The target is the bacterial molybdopterin synthase sulfur carrier subunit.

Target sequence: MITIKYFASLKSIAEKEEDSLDIENPISIDQLSDIISKTAPKMGAVIREKKVMISVNQEMASADTIIRDGDEVAFLPPFSGGSI

Starting binder, a nanobody numbered sequentially along its chain: QLQLVESGGGLVQAGGSMRLSCAASGSISDSLLGWHRQAPGKQRELVAAILDDTIGYDDSVKGRFTISRDNTKNTVYLQMNSLKVEDTAVYYCARKDFSGDGEIEYWGQGTQVTVSS

The predicted pose of the binder on its target:
Amino acid sequence: MITIKYFASLKSIAEKEEDSLDIENPISIDQLSDIISKTAPKMGAVIREKKVMISVNQEMASADTIIRDGDEVAFLPPFSGGSI
Amino acid sequence: QLQLVESGGGLVQAGGSMRLSCAASGSISDSLLGWHRQAPGKQRELVAAILDDTIGYDDSVKGRFTISRDNTKNTVYLQMNSLKVEDTAVYYCARKDFSGDGEIEYWGQGTQVTVSS
């Protein structure tokens, strides 16, 4: 199970502050975006458009980041429309 | 009136340490705070960010840089250890505040960090 936290304006976009997600195997950021899109399409779109900063276990995610069982994922608003 | 003022930059030898400070003109306890840098000829990039207890670092600085803040002084810090020549850049403090109907983003003027070999 991974935990997901949405900060600031992203709470409104996701329509929640926290979530939990069961995963069978490690997933990429793109795969996480697909899963989130099923219940929060606007939030999934924000992730795909790279309009969000993503932290995994208090480390900013990169394109190569893999999310594993037990990870904490945080979504934060970006600076100046940018993201990592 | 300046909303963010960086200080602490300068010249340092490779392998050295330096601490940057960013004084804000108001409470930062609910702010998204970050340090960015722009090297000559490159785009500005995020180095580190903090919001509440959530911290993130760019891979290039993880283990060497530490972001922290002092809410009583409305100041955010970047402790830079094991500095490399490629860390040479102008470092900018950034702050994003959230109100019920919007977001306001502030940037400092930048402080030069030069790492000599």
């Amino acid at each position: 199970m991974i935990t997901i936290k949405y900060f600031a304006s992203l709470k409104s976009i996701a329509e929640k502050e926290e979530d939990s997600l069961d995963i069978e195997n490690p997933i990429s950021i793109d795969q996480l975006s697909d899963i989130i899109s099923k219940t929060a399409p606007k939030m999934g779109a924000v992730i795909r458009e790279k309009k969000v900063m993503i932290s995994v276990n208090q480390e900013m995610a990169s394109a190569d980041t893999i999310i594993r069982d037990g990870d904490e994922v945080a979504f934060l608003p970006p600076f100046s429309g940018g993201s990592i | 009136q300046l909303q963010l003022v960086e200080s602490g930059g300068g010249l340092v030898q490779a392998g050295g340490s330096m601490r940057l400070s960013c004084a804000a003109s108001g409470s930062i306890s609910d702010s998204l705070l970050g340090w960015h840098r722009q090297a000559p000829g490159k785009q500005r990039e995020l180095v580190a960010a903090i919001l509440d207890d959530t911290i993130g670092y760019d891979d290039s600085v993880k283990g060497r840089f530490t972001i922290s803040r002092d809410n009583t002084k409305n100041t955010v810090y970047l402790q830079m250890n094991s500095l490399k020549v490629e860390d040479t850049a102008v470092y900018y403090c950034a702050r994003k505040d959230f109100s019920g109907d919007g977001e306001i983003e502030y940037w400092g003027q930048g402080t030069q960090v030069t790492v000599s070999s």

All structures and outcomes here are computed predictions, and none has been checked by experiment.

## Mutant 1: Leu33 to Asp

Leu33, in the binder's CDR1 loop, only grazes the target's Phe79. Changing it to Asp gives a mutant that scores about level with the starting design, which remains the incumbent. Asp33 is just as marginal to Phe79, which probably explains why this position tolerates a charge.

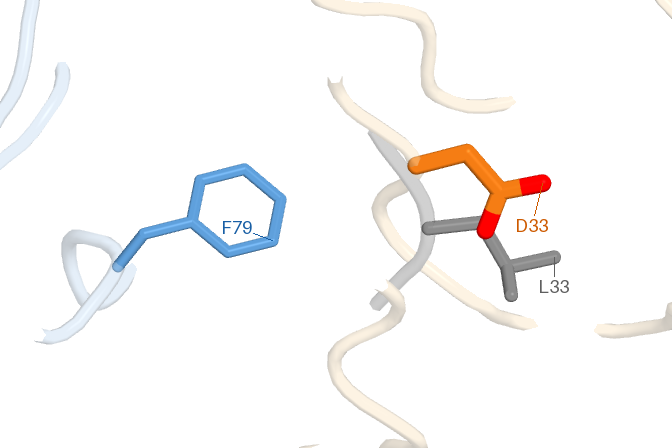
Leu33 to Asp, with the old side chain in gray, the new one in orange and the target's Phe79 in blue. Throughout, dashed lines are the polar contacts of just the one model drawn; the text counts only contacts that most of the models share.

## Mutant 2: Ile55 to Thr

The binder's Ile55, in CDR2, brushes the target's Ser55, Gln58 and Glu59. With Thr in its place the prediction hardly moves, and the incumbent stays. Thr55 makes the same faint contacts, so neither side chain seems to contribute much.

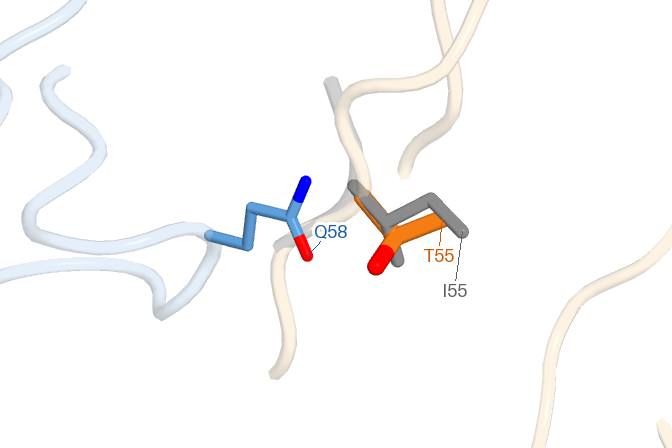
Ile55 to Thr, beside the target's Gln58.

## Mutant 3: Gly56 to Met

Gly56 in CDR2, which makes only glancing contact with the target's Gln58 and Met60, becomes Met. The mutant comes out ahead in the prediction and is the new incumbent. Met56 lies against the target's Met53, Ser55, Met60 and Leu76. A flexible nonpolar side chain probably covers a largely hydrophobic patch that glycine leaves open, outweighing the loss of a salt bridge between binder Lys62 and target Glu59.

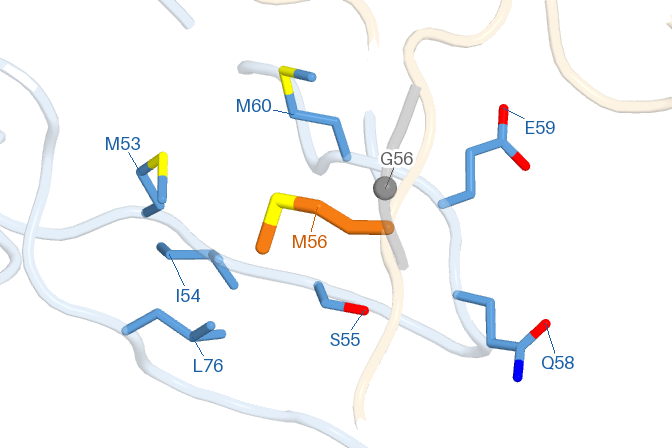
Gly56 to Met, among the target's Met53, Ser55, Met60 and Leu76.

## Mutant 4: Gly34 to Gln

Gly34 in CDR1 sits just within reach of the target's Phe79. With Gln here, the mutant scores far below the incumbent and is dropped. No reliable bound arrangement is predicted, so there are no new contacts to read. One possibility is that a side chain here takes up room needed to seat the Phe79 ring.

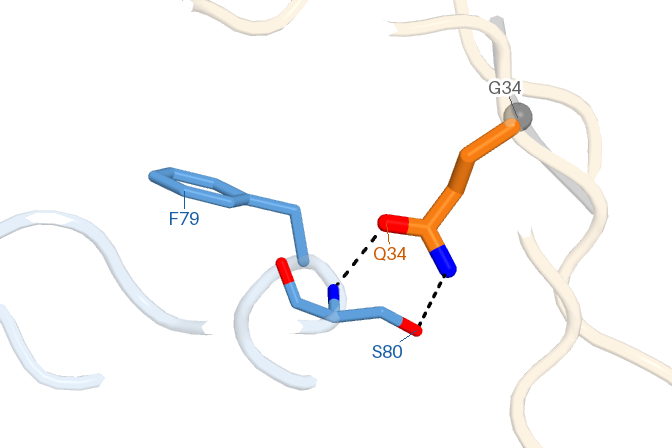
Gly34 to Gln, near the target's Phe79 and Ser80.

## Mutant 5: Leu32 to Ile

Leu32 in CDR1 rests against the target's Met53 and Phe79. Swapping it for its isomer Ile puts the mutant behind in the prediction, so Leu stays. Ile32 keeps Phe79 but trades Met53 for the target's Leu76 and Pro77, and the binder's Leu46 also loses Met53. The two side chains are similarly hydrophobic, so shape is the likely cause: branching nearer the backbone seems to shift the packing away from Met53.

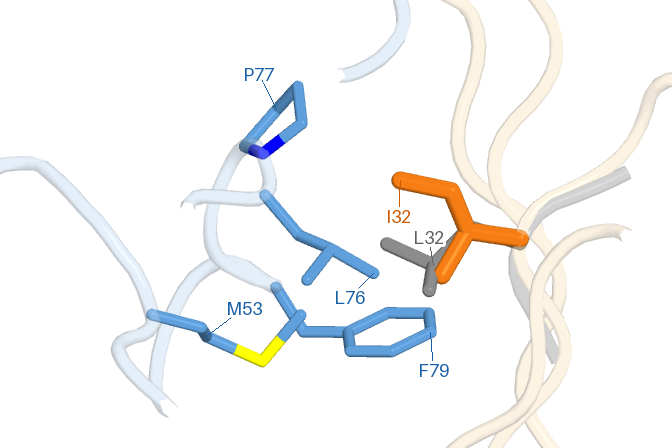
Leu32 to Ile, with the target's Met53, Leu76, Pro77 and Phe79.

## Mutant 6: Leu32 to Ile, Glu105 to Arg

Leu32 to Ile is now paired with Glu105 to Arg in CDR3. In the incumbent, Leu32 touches the target's Met53 and Phe79, while Glu105 lies against Phe79 and Ser80 and hydrogen bonds to that serine's backbone and side chain. The pair comes out far behind and is discarded. The prediction cannot place this binder with confidence. Since Ile32 alone costs less, Arg105 probably adds harm by replacing a hydrogen bond acceptor with a longer, positively charged donor.

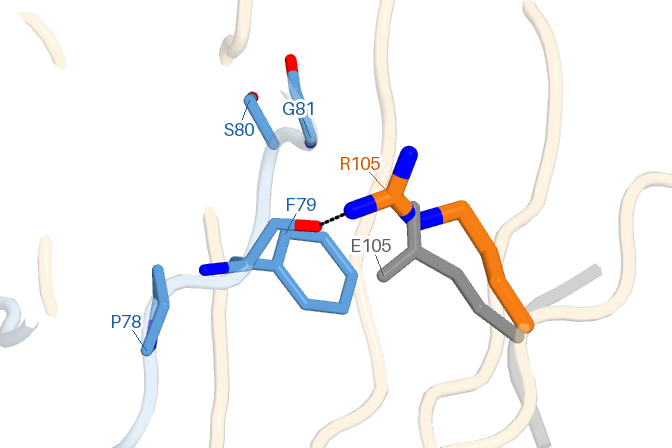
Glu105 to Arg, near the target's Pro78, Phe79, Ser80 and Gly81.

## Mutant 7: Asp52 to Glu, Thr54 to Leu

Two CDR2 changes come together: Asp52, which skims the target's Phe7, becomes Glu, and Thr54, which rests on that ring, becomes Leu. The mutant scores above the incumbent and replaces it. Glu52 now lies against Phe7 and forms a salt bridge with the target's Lys11, while Leu54 covers the target's Phe7, Ala74 and Leu76. Elsewhere, binder Met56 reaches target Gln58, and binder Lys62 regains its salt bridge to target Glu59. Longer reach plausibly helps at both positions, but neither change is tested alone.

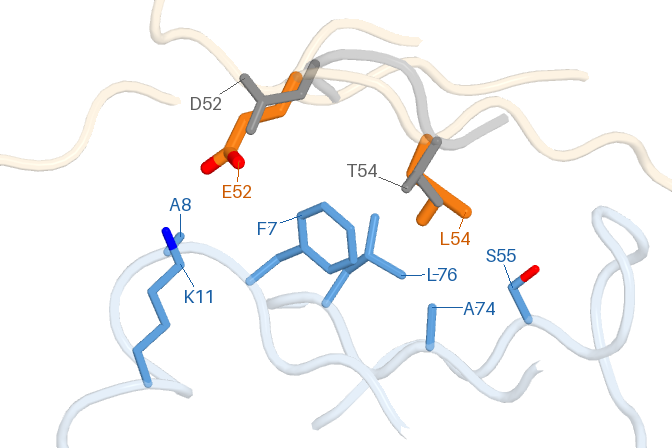
Asp52 to Glu and Thr54 to Leu, with the target's Phe7, Lys11, Ala74 and Leu76.

## Mutant 8: Met56 to Asn

The binder's Met56, now in contact with the target's Met53, Ser55, Gln58 and Met60, changes to Asn. This mutant falls far behind in the prediction, and Met is kept. Asn56 hydrogen bonds to Ser55 and still touches Met60, but loses Met53 and Gln58. The hydrogen bond apparently cannot pay for putting a polar amide on a mostly nonpolar surface.

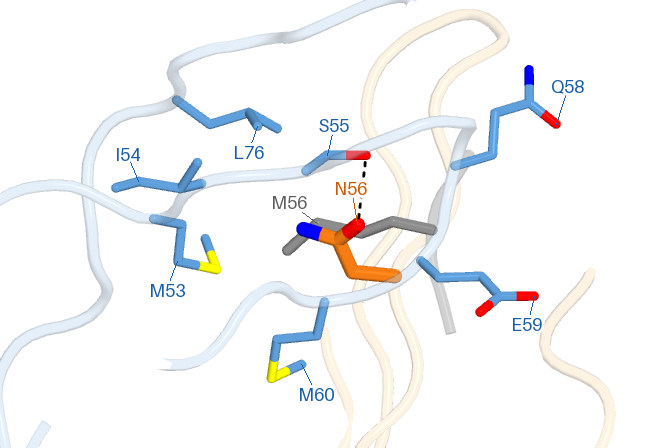
Met56 to Asn, among the target's Met53, Ser55, Gln58 and Met60.

## Mutant 9: Leu54 to Gln

Gln replaces the binder's Leu54, which sits on the target's Phe7, Ala74 and Leu76. The result is about even, leaving the incumbent in place. Gln54 keeps those contacts and adds a hydrogen bond to the target's Ser55, while the bridge from binder Lys62 to target Glu59 disappears. Gains and losses may cancel, and enough length to cover this surface may matter more than strict hydrophobicity.

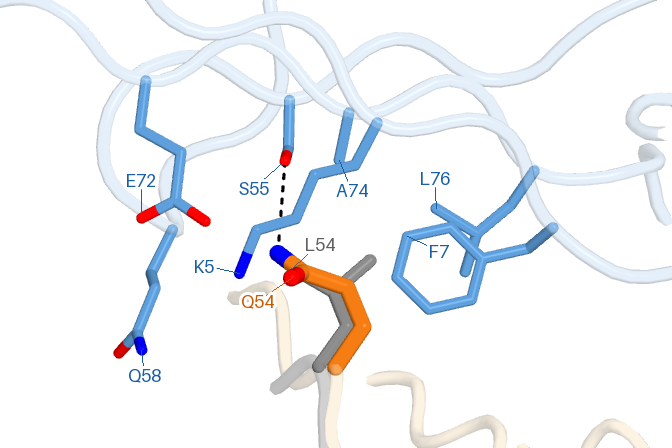
Leu54 to Gln, with the target's Phe7, Ser55, Ala74 and Leu76.

## Mutant 10: Ile55 to Trp

The binder's Ile55, only lightly in touch with the target's Gln58, becomes Trp. The mutant scores much as the incumbent does and is not adopted. Trp55 does settle against Gln58, but laying a large ring on this polar side chain seems to add little.

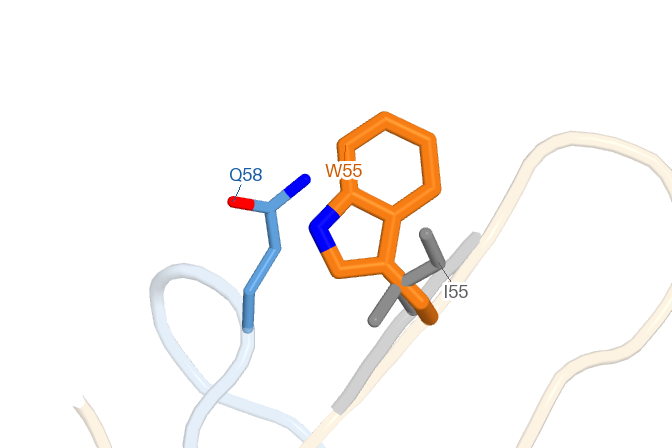
Ile55 to Trp, beside the target's Gln58.

## Mutant 11: Gly34 to Arg, Ala94 to Val

Gly34 in CDR1 becomes Arg, and Ala94 in CDR3 becomes Val. The glycine grazes the target's Phe79, and the alanine sits against it. Together the changes score far below the incumbent, and neither is kept. Arg34 contacts Phe79, but the binder's Val94 and His36 no longer hold that ring, and its Leu32 and Leu46 lose the target's Met53. Added bulk probably crowds the pocket around Phe79. That agrees with Gln34 earlier, although Val94 may share the blame.

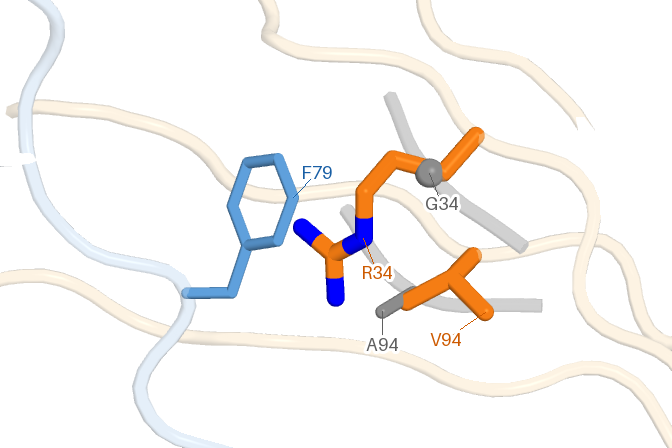
Gly34 to Arg and Ala94 to Val, with the target's Phe79.

## Mutant 12: Leu32 to Ile, Glu105 to Asp

The binder's Leu32, against target Met53 and Phe79, becomes Ile, and its Glu105, hydrogen bonded to target Ser80, becomes Asp. The mutant comes out behind, so the incumbent stands. Ile32 touches the target's Pro77 and Phe79 but not Met53. Asp105 keeps the charge yet seems too short for the Ser80 hydrogen bonds, though the binder's His36 picks up a bond to that serine's backbone. Ile32 already scores lower by itself, so the cost of Asp105 is uncertain.

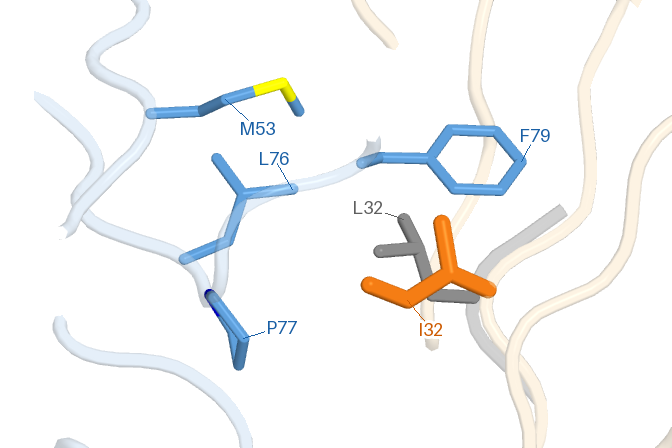
Leu32 to Ile, near the target's Met53, Leu76, Pro77 and Phe79.

## Mutant 13: Met56 to Phe, Tyr57 to Val

In CDR2, Met56 becomes Phe and Tyr57 becomes Val. Met56 touches the target's Met53, Ser55, Gln58 and Met60, while Tyr57 makes backbone-to-backbone hydrogen bonds with Gln58 and Met60. The prediction puts the pair far behind, and it is dropped. Phe56 covers much the same patch as Met, but Val57 loses the backbone bonds, and binder Glu52 loses its bridge to target Lys11. The lost backbone pairing is a likely cause, and either side chain could be displacing the main chain.

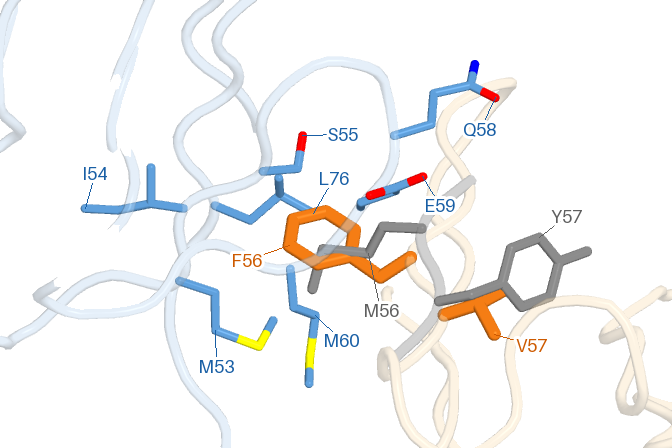
Met56 to Phe and Tyr57 to Val, with the target's Met53, Gln58, Glu59 and Met60.

## Mutant 14: Leu51 to Phe

Leu51 in CDR2 nestles against the target's Phe7 and Leu76. Changed to Phe, it scores below the incumbent and is not carried forward. Phe51 retains those contacts and adds the target's Ala8, but the neighboring Glu52 loses its salt bridge to target Lys11. The larger ring may nudge the loop out of position.

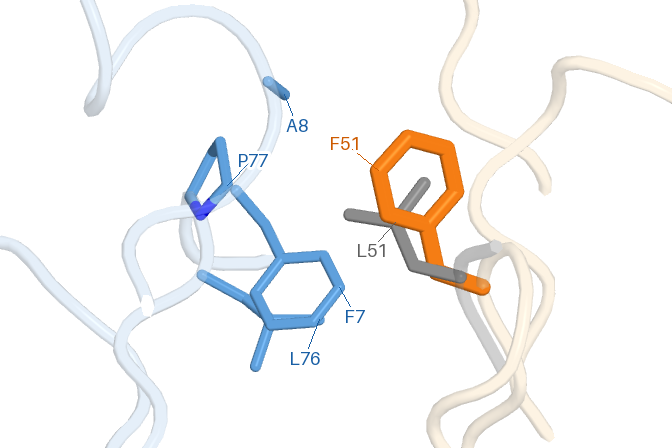
Leu51 to Phe, with the target's Phe7, Ala8, Leu76 and Pro77.

## Mutant 15: Met56 to Val

Val takes the place of the binder's Met56, which spans the target's Met53, Ser55, Gln58 and Met60. The two designs come out roughly tied, and Met stays. Val56 contacts the target's Ser55, Glu59 and Met60. Like Asn56 it loses Met53, yet it fares much better, suggesting that nonpolar character matters more here than that particular contact.

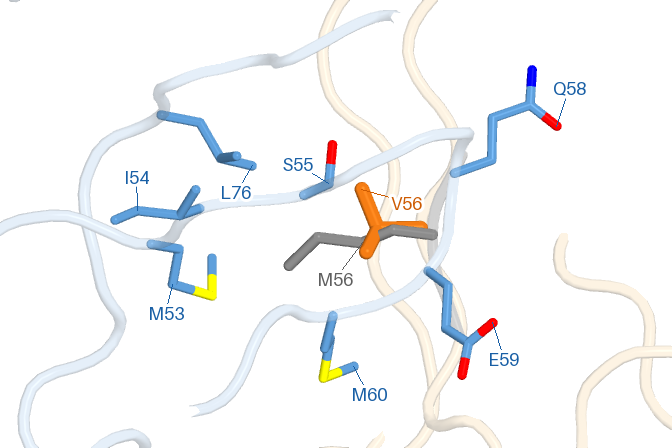
Met56 to Val, among the target's Met53, Ser55, Glu59 and Met60.

## Mutant 16: Leu51 to Ile

The binder's Leu51, against the target's Phe7 and Leu76, changes to Ile. This mutant comes out ahead and becomes the incumbent. Ile51 touches the same residues, the Glu52 salt bridge survives, and binder Met56 gains contact with target Leu76. The contacts say little about why it gains, though a subtly better fit at the same size is plausible.

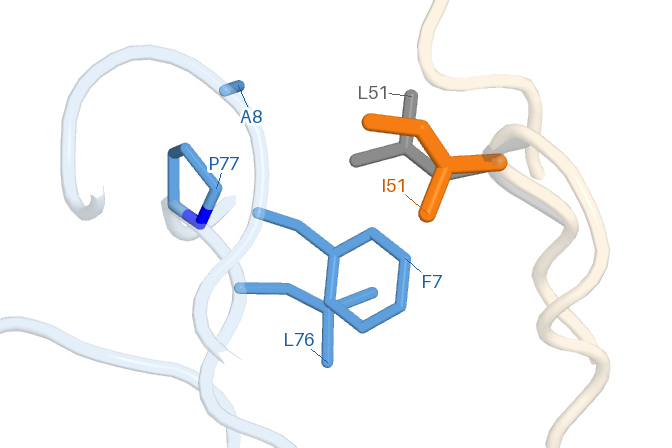
Leu51 to Ile, with the target's Phe7, Ala8, Leu76 and Pro77.

## Mutant 17: Lys96 to Ile, Glu105 to Tyr

In CDR3, Lys96 becomes Ile and Glu105 becomes Tyr. The lysine hydrogen bonds to the backbone of the target's Pro78, and the glutamate to its Ser80. The mutant scores below the incumbent and is set aside. Ile96 leans on the target's Phe79, Tyr105 merely brushes Pro78, and the hydrogen bonds are gone. Nonpolar contact seems a poor substitute for polar partners along this target loop, though the two changes cannot be separated.

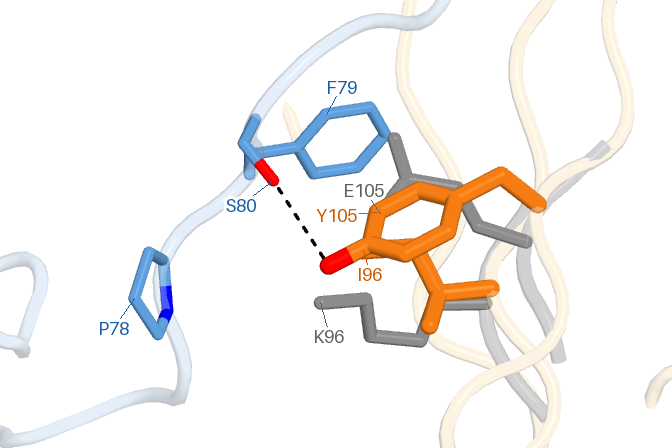
Lys96 to Ile and Glu105 to Tyr, with the target's Pro78, Phe79 and Ser80.

## Mutant 18: Met56 to Tyr, Tyr57 to Glu

The binder's Met56, on the patch around target Met53, Met60 and Leu76, becomes Tyr. Its Tyr57, paired through the backbone with target Gln58 and Met60, becomes Glu. The result lands far behind in the prediction, and the incumbent holds. Tyr56 touches only Met53 and Met60, Glu57 loses the pairing, and binder Lys62 loses a hydrogen bond to the backbone of target Asn57. As in mutant 13, disturbed backbone pairing is a likely reason, with either change possibly responsible.

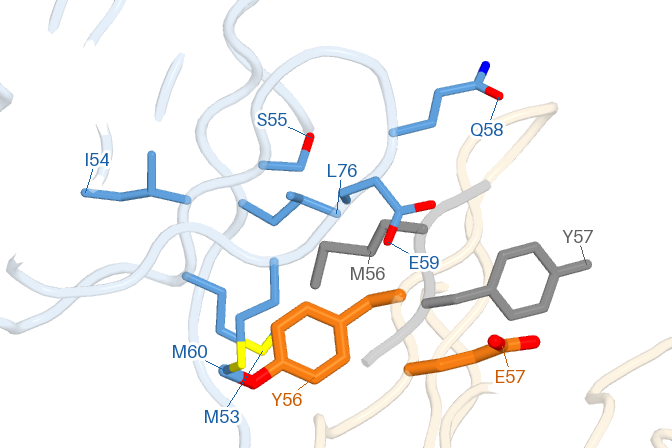
Met56 to Tyr and Tyr57 to Glu, with the target's Met53, Gln58, Glu59 and Met60.

## Mutant 19: Gly102 to Leu

Gly102 in CDR3, which has no consistent contact with the target, becomes Leu. The prediction is essentially unchanged, and Gly is retained. Leu102 finds no lasting contact either, probably because it lies outside the interface.

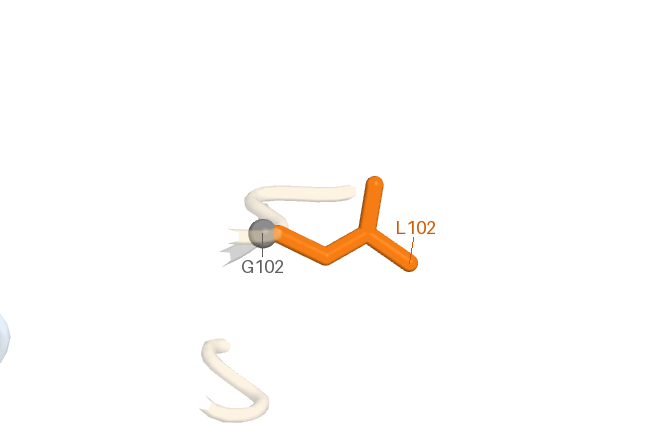
Gly102 to Leu, with no target residue near enough to be drawn.

## The final design

The best design overall is mutant 16, which carries Leu51 to Ile, Asp52 to Glu, Thr54 to Leu and Gly56 to Met, all in CDR2. It scores far above the starting design, and its interface is predicted with confidence.

Final sequence: QLQLVESGGGLVQAGGSMRLSCAASGSISDSLLGWHRQAPGKQRELVAAIIEDLIMYDDSVKGRFTISRDNTKNTVYLQMNSLKVEDTAVYYCARKDFSGDGEIEYWGQGTQVTVSS

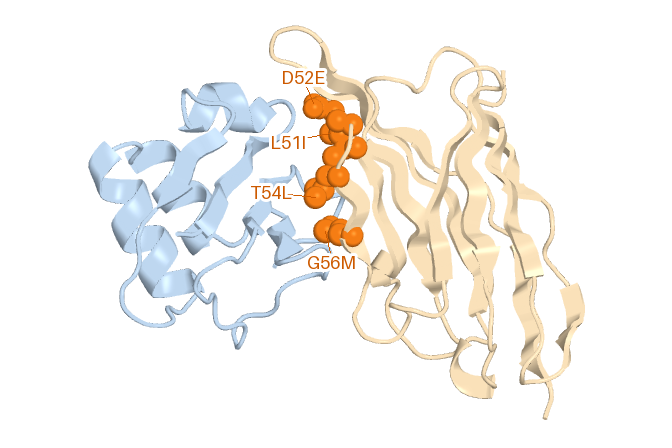
The whole final complex, with the target in pale blue, the binder in pale orange and the side chains that differ from the start as orange spheres.

## What the predictions favor

Around the target's Phe79, the predictions favor a close-fitting pocket made from the binder's Leu32, His36, Leu46 and Ala94, with Gly34 apparently leaving room for the ring. Beside it they favor polar partners for the target's loop: binder Lys96 for the Pro78 backbone and binder Glu105 for Ser80.

Across the target's Phe7, Met53, Met60 and Leu76, they favor medium-sized CDR2 side chains. That means Ile at binder position 51, Leu or Gln at 54, and nonpolar Met or Val at 56. The best design also has Glu52 reaching the target's Lys11, and the Tyr57 backbone paired with the target's Gln58 and Met60.

The predictions argue against bulk at binder position 34, Ile at 32, Phe at 51 and polar Asn at 56. They also disfavor combined changes that break the backbone pairing at 57 or the hydrogen bonds at 96 and 105. The changes tried at the peripheral positions 33, 55 and 102 make little difference.